# Side-chain replacements in a minibinder against an Actinomycetota nitroreductase

## The starting complex

The target was a nitroreductase from Actinomycetota, or possibly one domain of it. All structures and binding outcomes here were computed, not measured.

Target sequence: MVNGGYGLLVPRRSPFTSDRLLKTVNAFHDSVLRVTRGRVGWSADGMPVLRLTTVGRRSGQLRTVLLSSPIQFGDEWIVVGSKGGGERHADWFVNLRADPRVTVETKKYGVRTVTARIATPEQKAEWWPQAVAKFRHYGEFQSRTTRDIPMVVLKVSGD

Starting binder: SKKEKLISALISGASDDELSDALFDYLMEIYDKGISDEEPKKVLKKVVDTASEESLKALARLLAHFKAVLA

Predicted structure:
Amino acid sequence: MVNGGYGLLVPRRSPFTSDRLLKTVNAFHDSVLRVTRGRVGWSADGMPVLRLTTVGRRSGQLRTVLLSSPIQFGDEWIVVGSKGGGERHADWFVNLRADPRVTVETKKYGVRTVTARIATPEQKAEWWPQAVAKFRHYGEFQSRTTRDIPMVVLKVSGD
Amino acid sequence: SKKEKLISALISGASDDELSDALFDYLMEIYDKGISDEEPKKVLKKVVDTASEESLKALARLLAHFKAVLA
């Protein structure tokens, strides 16, 4: 199934398009952070990791996801709503678009409240090639969908 | 079991390939059987004191790759 593990891409259909499996993978990663007291898991493949908490649009409940950031301009970190090139936006992005006041946690700054900013078309045109250079699968994900994959700016040190 | 294979791979410091295979098999078992997301916490509790930091970093890296497909 995997070719050496380093280039693992799973099929786009079930099971690895499942929101339930995403929750399990997030819980696993979050458990690594918690059990190691933050020593392990705040970085992956040379990209820093943040924990993003949004308010569920329908439920009003807090929703948490761990995301890697391919680009940082100081304390402004860019995250990508690729959802593996799926046809629908990731839930965290939909929530953030509806209410941009979100909570982020990073190793350096801890927990902060920030107002997310969705990249303009001009910003995305500038930043997208840099994101692909950092994590080439973003280009592959975009080729799988007509959805314009969003980029979001988070000032991780807080508003 | 798939869980025990993953735990053994983490404790022994298995290669990235072996760890990737063990992790994938475990995730598929969890998905197929509808197993709770509390099970990964139990795995971590069993290995936190014995697995190397490098093995845990490899696990986090692999989990991030799976999320690139899912998130």
């Amino acid at each position: 199934m995997v070719n050496g593990g380093y280039g693992l891409l799973v099929p786009r259909r079930s099971p690895f398009t499942s929101d339930r499996l995403l929750k399990t993978v997030n819980a696993f990663h979050d458990s690594v952070l918690r059990v190691t007291r933050g020593r392990v898991g705040w970085s992956a493949d040379g990209m820093p990791v943040l924990r993003l908490t949004t308010v569920g649009r329908r439920s009003g409940q807090l929703r948490t996801v761990l995301l890697s950031s391919p680009i940082q301009f100081g304390d402004e970190w860019i995250v990508v709503g690729s959802k593996g090139g799926g046809e629908r936006h990731a839930d965290w992005f939909v929530n953030l678009r509806a209410d941009p006041r979100v909570t982020v946690e990073t190793k350096k700054y801890g927990v902060r409240t920030v107002t997310a900013r969705i990249a303009t078309p001009e910003q995305k045109a500038e930043w997208w090639p840099q994101a692909v250079a950092k994590f080439r699968h973003y280009g592959e994900f975009q080729s799988r969908t007509t959805r314009d994959i969003p980029m979001v700016v988070l000032k991780v040190s807080g508003d | 079991s798939k869980k025990e294979k993953l735990i053994s791979a983490l404790i022994s410091g298995a290669s990235d390939d072996e760890l990737s295979d063990a992790l994938f098999d475990y995730l598929m078992e969890i998905y197929d059987k509808g197993i709770s997301d509390e099970e990964p916490k139990k795995v971590l509790k069993k290995v936190v004191d014995t697995a190397s930091e490098e093995s845990l970093k490899a696990l986090a890296r692999l989990l991030a790759h799976f999320k690139a497909v899912l998130a």

The 71-residue, four-helix binder lay against the target helix bearing V25, F28, V32 and V35. Binder L6, L23, Y26, V43, L44 and L63 gathered around target F28, while helix 4 reached target D45, F135 and K83. Each variant was built on the best design so far, the incumbent, and compared with it. Replacement positions refer to the binder.

## The target helix and its flanks

Variant 1 combined V to W at position 48, A to R at 60, K to F at 67 and A to Y at 68, and seemed in the model to disfavor complex formation. The larger side chains reached target R39 and H137, but the pose shifted. Binder F67 lost the lysine's hydrogen bond to target H29 and only grazed target S68. The added bulk may have been hard to accommodate.

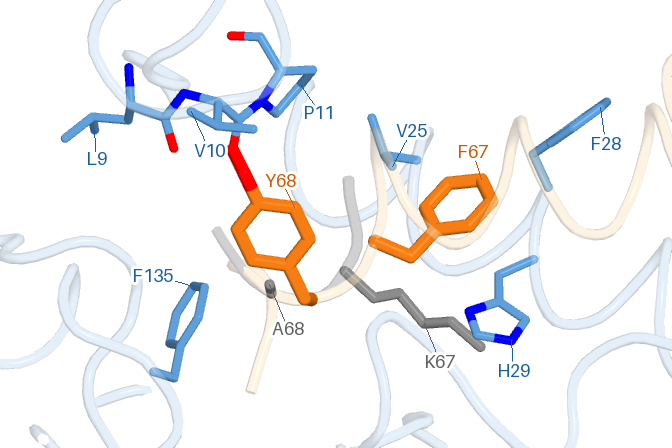
A to Y at 68 and K to F at 67 near target V10, H29 and F135, with the old binder laid onto the new pose (old side chains gray, new orange, target blue). The close-ups each come from a single predicted structure, whose polar contacts are dashed; the text follows the consensus of the predictions, so the two can differ.

Variant 2, I to L at position 30 and V to F at 48, was predicted to bind more loosely. Binder L30 still met target T24, and F48 added target T36 to its contact with V35. These contacts did not explain the decline.

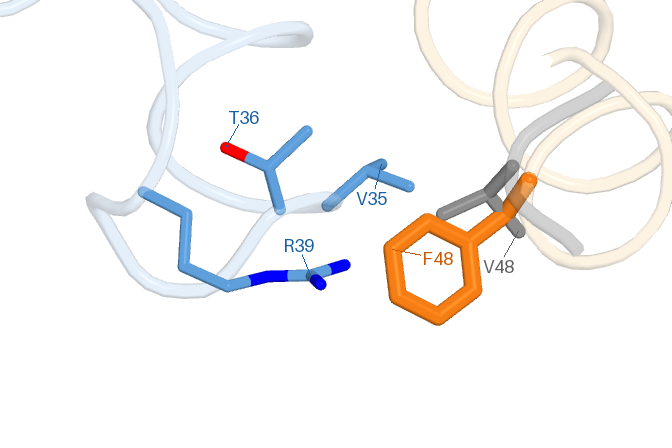
V to F at 48, with target V35, T36 and R39.

In predicted binding, variant 3, D to R at position 16 and L to M at 27, was an improvement. Binder R16 reached target L9, where aspartate had made no steady contact. Binder M27 extended from target V25 to T24 and F28, suggesting that a flexible nonpolar chain suited this surface. Both replacements were carried forward.

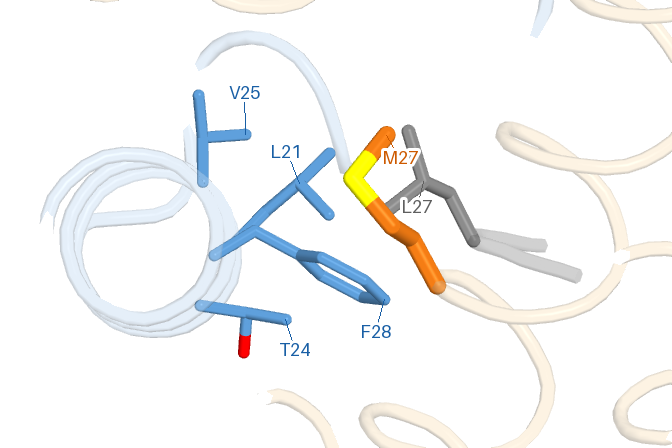
L to M at 27, with target L21, T24, V25 and F28.

For variant 4, M to F at position 27, P to A at 40, L to I at 44 and L to F at 59, the model indicated severely impaired binding. No reliable pose emerged. All the original residues had lain against the target helix between T24 and V35, so reshaping them together may have spoiled a close fit.

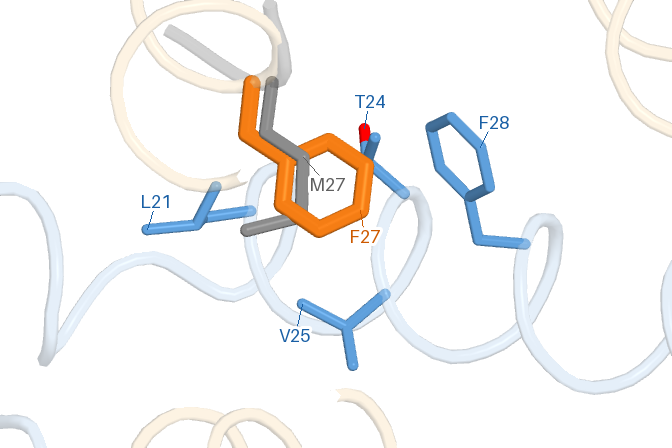
M to F at 27 near target T24, V25 and F28, with the variant laid onto the earlier design's pose.

Variant 5, S to N at position 20 and V to A at 48, appeared to disfavor the modelled complex. Binder residue 20 remained peripheral, brushing target V2 instead of L9. Binder A48 kept target V35 but lost T36, which valine had reached in the incumbent, so alanine may have been too short.

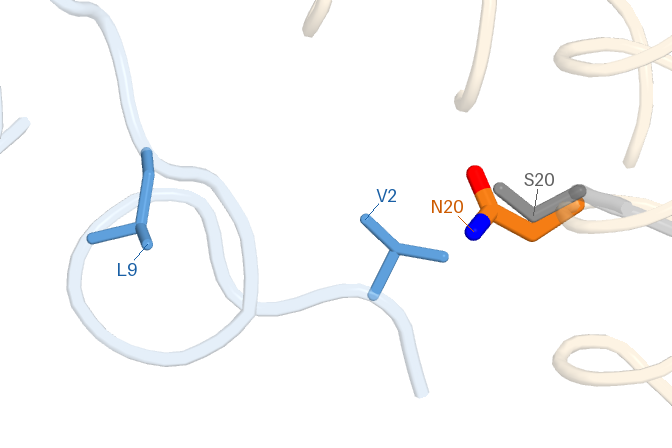
S to N at 20, with target V2 and L9.

Variant 6, M to D at position 27, D to N at 32, E to M at 53 and V to I at 69, was predicted to bind far more loosely. It could not be placed with confidence. Binder D27 put a charge where methionine had covered target V25 and F28, and M53 could not preserve a salt bridge to target R39. Either was a plausible cost, as was crowding at 69, whose backbone had bonded to target G84.

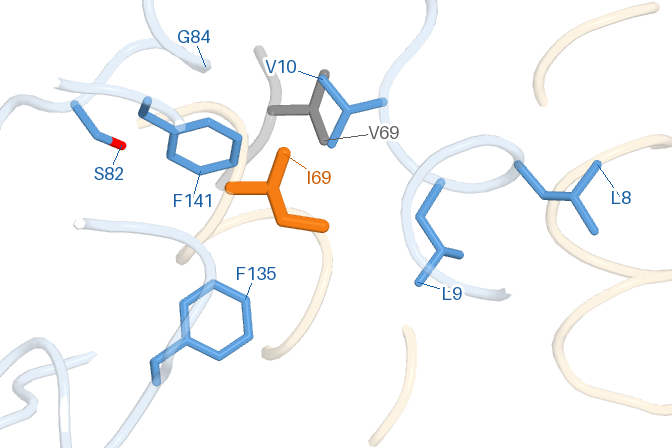
V to I at 69, with target V10, S82, G84 and F135.

Variant 7, Y to G at position 26 and R to L at 61, was a large step backward in predicted binding. Its pose was uncertain. Glycine removed a ring that had rested on target F28, and it tends to destabilize helices. Leucine could not replace the salt bridge from binder R61 to target D45.

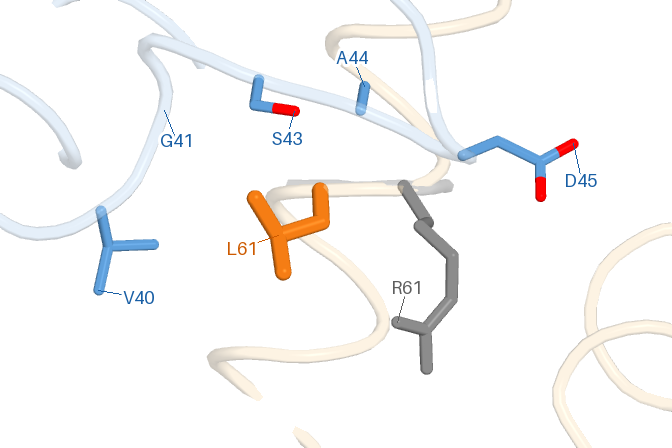
R to L at 61, with target A44 and D45.

The model gave impaired binding for variant 8, L to M at both positions 6 and 44. Binder M6 stayed on target F28, whereas M44 lost that ring while retaining target S31, V32 and V35. Leucine's branched shape may have filled this site better.

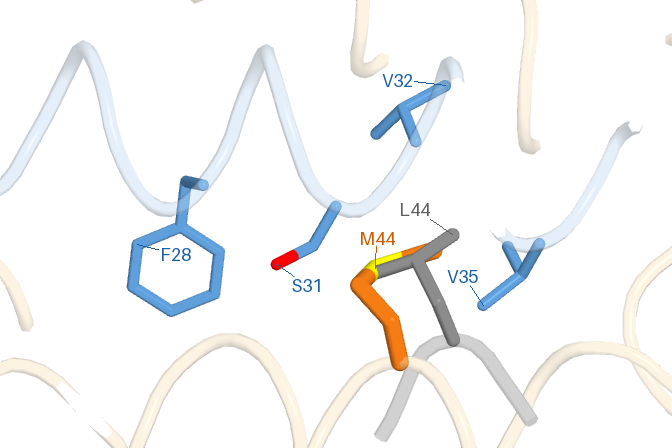
L to M at 44, with target F28, S31, V32 and V35.

Variant 9, K to E at position 41 and F to I at 66, seemed to leave predicted complex formation about unchanged. Binder E41 gained a salt bridge to target R34, and I66 added target L8 to its contact with V25. However, the bridge from binder R61 to target D45 disappeared, perhaps offsetting these gains. The incumbent was retained.

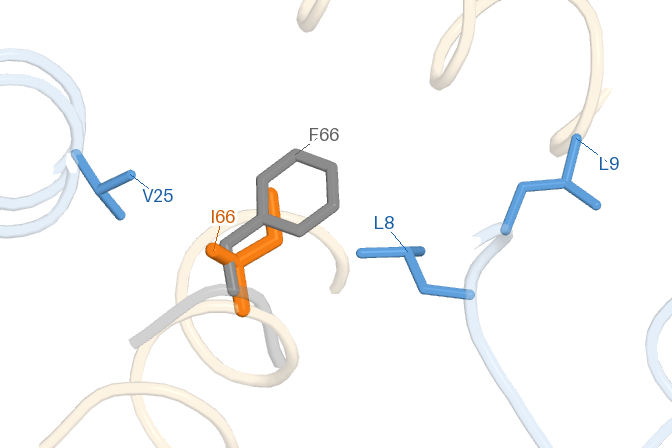
F to I at 66, with target L8, L9 and V25.

Variant 10, L to E at position 44 and L to M at 56, was expected to bind much more loosely. The model found no dependable arrangement. Binder L56 had touched target V40, and L44 had sat among target F28, V32 and V35, where burying a carboxylate would probably be costly.

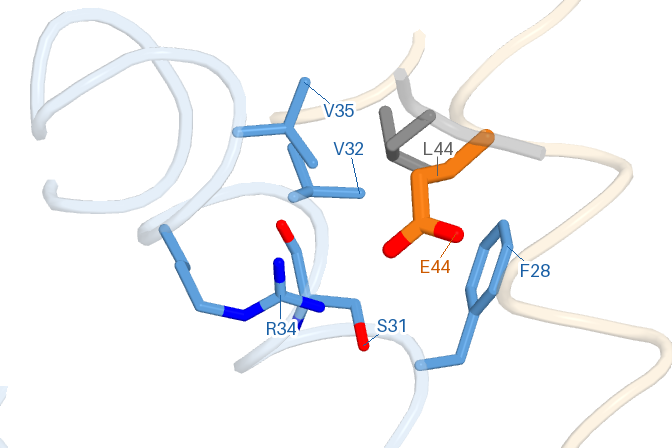
L to E at 44, with target F28, S31, V32 and V35.

## Helix 4 and the neighboring helices

In computed binding, variant 11, L to F at position 62 and L to M at 63, was a major setback. No convincing pose remained. Binder L62 had scarcely reached target L9, whereas L63 had nestled against target V25, F28 and H29. Disturbing that fit or crowding the binder with a new ring could have been responsible.

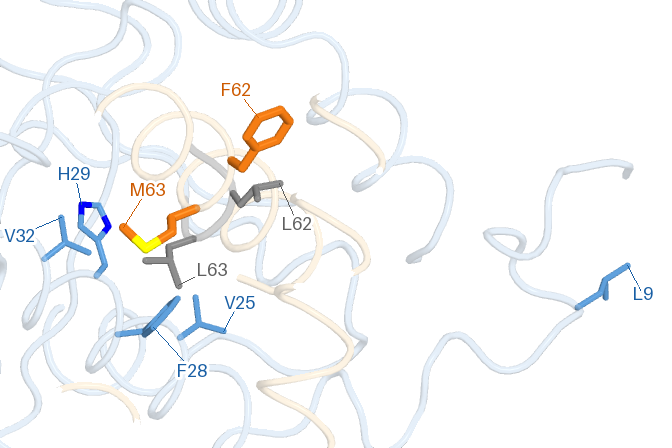
L to M at 63 and L to F at 62, with target L9, V25, F28 and H29.

For variant 12, F to Y at position 66 and K to L at 67, the model indicated improved binding. Binder Y66 stayed on target V25. Binder L67 exchanged the hydrogen bond to target H29 for packing against it, while keeping target V25 and L66. The backbones of binder A64 and V69 gained hydrogen bonds to target S68 and S82, respectively. Leucine may have suited this largely nonpolar site better than lysine or the bulkier phenylalanine of variant 1. Both replacements were kept.

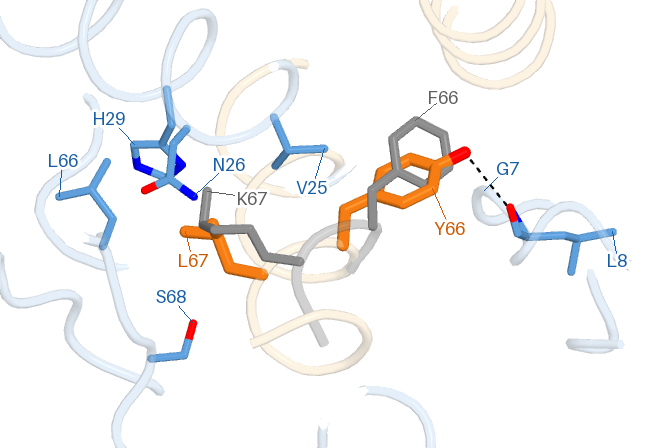
K to L at 67 and F to Y at 66, with target V25, N26, H29 and L66.

Variant 13, Y to Q at position 26 and A to S at 60, seemed to strongly disfavor the modelled complex. Binder S60 formed a hydrogen bond to the backbone of target S43, but the pose shifted and Q26 lost target F28. Together with variant 7, this suggested that the ring at 26 mattered.

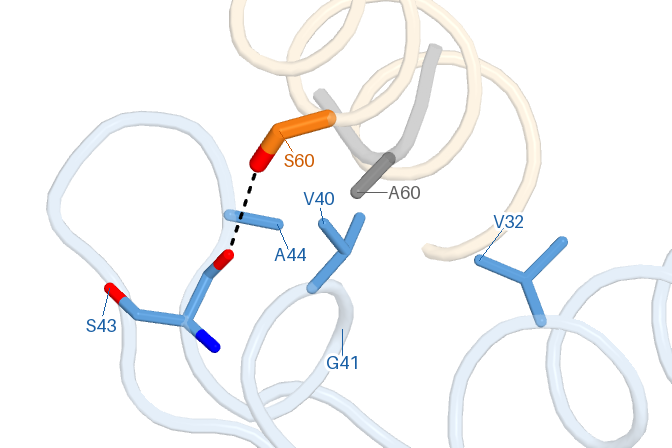
A to S at 60, with target V32, G41, S43 and A44.

Variant 14, F to Y at position 24, Y to K at 31, A to V at 60 and H to Y at 65, was predicted to bind more tightly. Binder V60 settled against target H29, V32, G41 and A44, which alanine had only skimmed, and Y65 met target F135 and H137. Binder Y24 lost target V10, while K31 gave up hydrogen bonds to target T17 and R20 and lay against F16 and L21. Better nonpolar filling may have outweighed these losses, although no replacement was isolated. All four were carried forward.

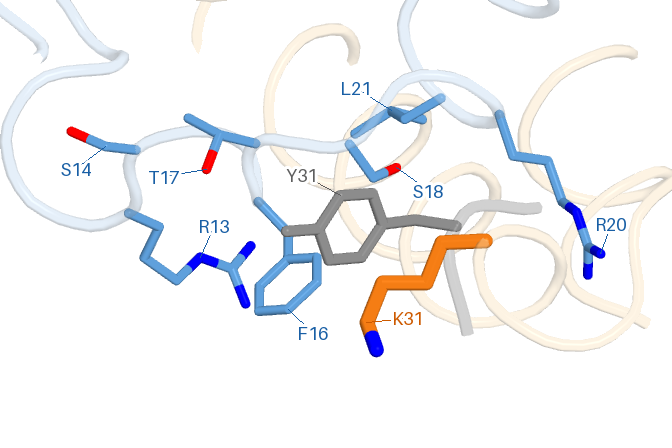
Y to K at 31, with target F16, T17, R20 and L21.

Variant 15, V to T at position 60 and Y to M at 66, was a large step backward in predicted binding. Binder M66 kept target V25 and added L9, but T60 retained only target G41. Threonine resembles valine in shape, so its hydroxyl may have been unwelcome here, like that of serine in variant 13.

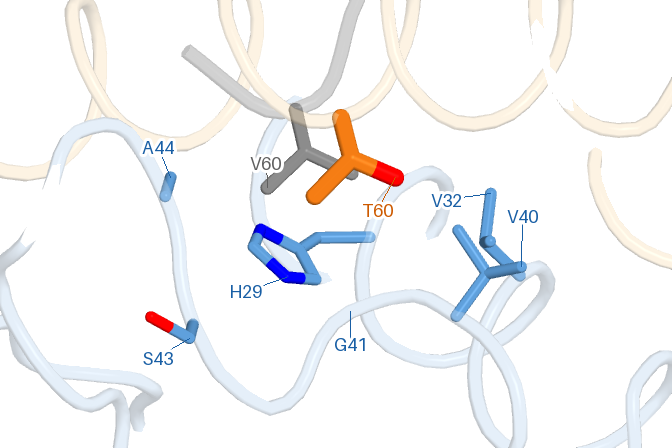
V to T at 60, with target H29, V32, G41 and A44.

The model returned impaired binding for variant 16, K to Y at position 45 and R to H at 61. Binder Y45 made closer contact with target V35, and H61 touched target Y6 and D45. The salt bridge to D45 was lost, as was another from binder D37 to target K23. These losses may have contributed, though the D45 bridge had also vanished in variant 9 without a net penalty.

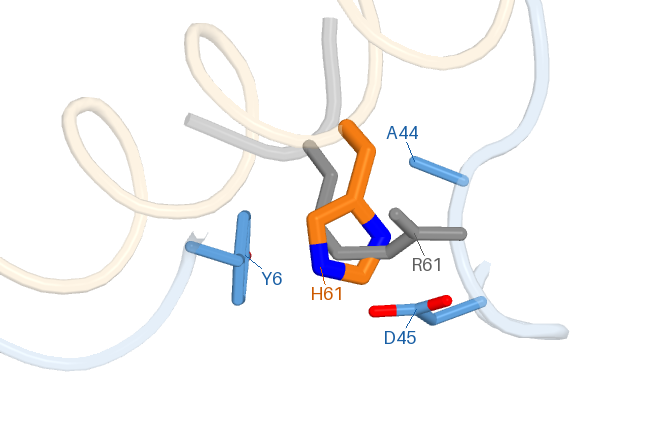
R to H at 61, with target Y6, A44 and D45.

## What the target favored

The best design overall was variant 14, which also carried the replacements from variants 3 and 12. It was predicted to bind far better than the starting design, with a confidently modelled interface.

Final binder: SKKEKLISALISGASRDELSDALYDYMMEIKDKGISDEEPKKVLKKVVDTASEESLKALVRLLAYYLAVLA

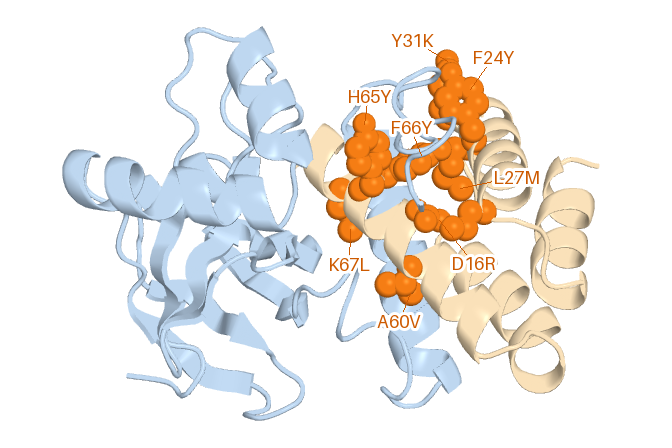
The whole final complex, with the target pale blue, the binder pale orange and side chains differing from the start as orange spheres.

Because replacements always came in groups, preferences at single positions remained inferences. The predictions favored close nonpolar coverage of the target helix from L21 to V35, centered on F28. Binder Y26 supplied a ring there, M27 a flexible chain, and L44, L63 and L67 branched aliphatic side chains, supported by P40, V43 and L70. Valine was favored at binder 48 beside target V35, and at binder 60 between target V32 and A44.

Around this core, the predictions favored tyrosine at binder 65 and 66, and arginine at 61 opposite target D45. The backbone of binder A68 and V69 bonded to the target loop from S82 to G84.

The predictions argued against acidic residues at binder 27 or 44, polar residues at 60, removal of the ring at 26, and larger or smaller side chains at 48. Even conservative exchanges at 44 and 63 accompanied poorer predicted binding, and new contacts offered no assurance of a gain when the existing fit was disturbed.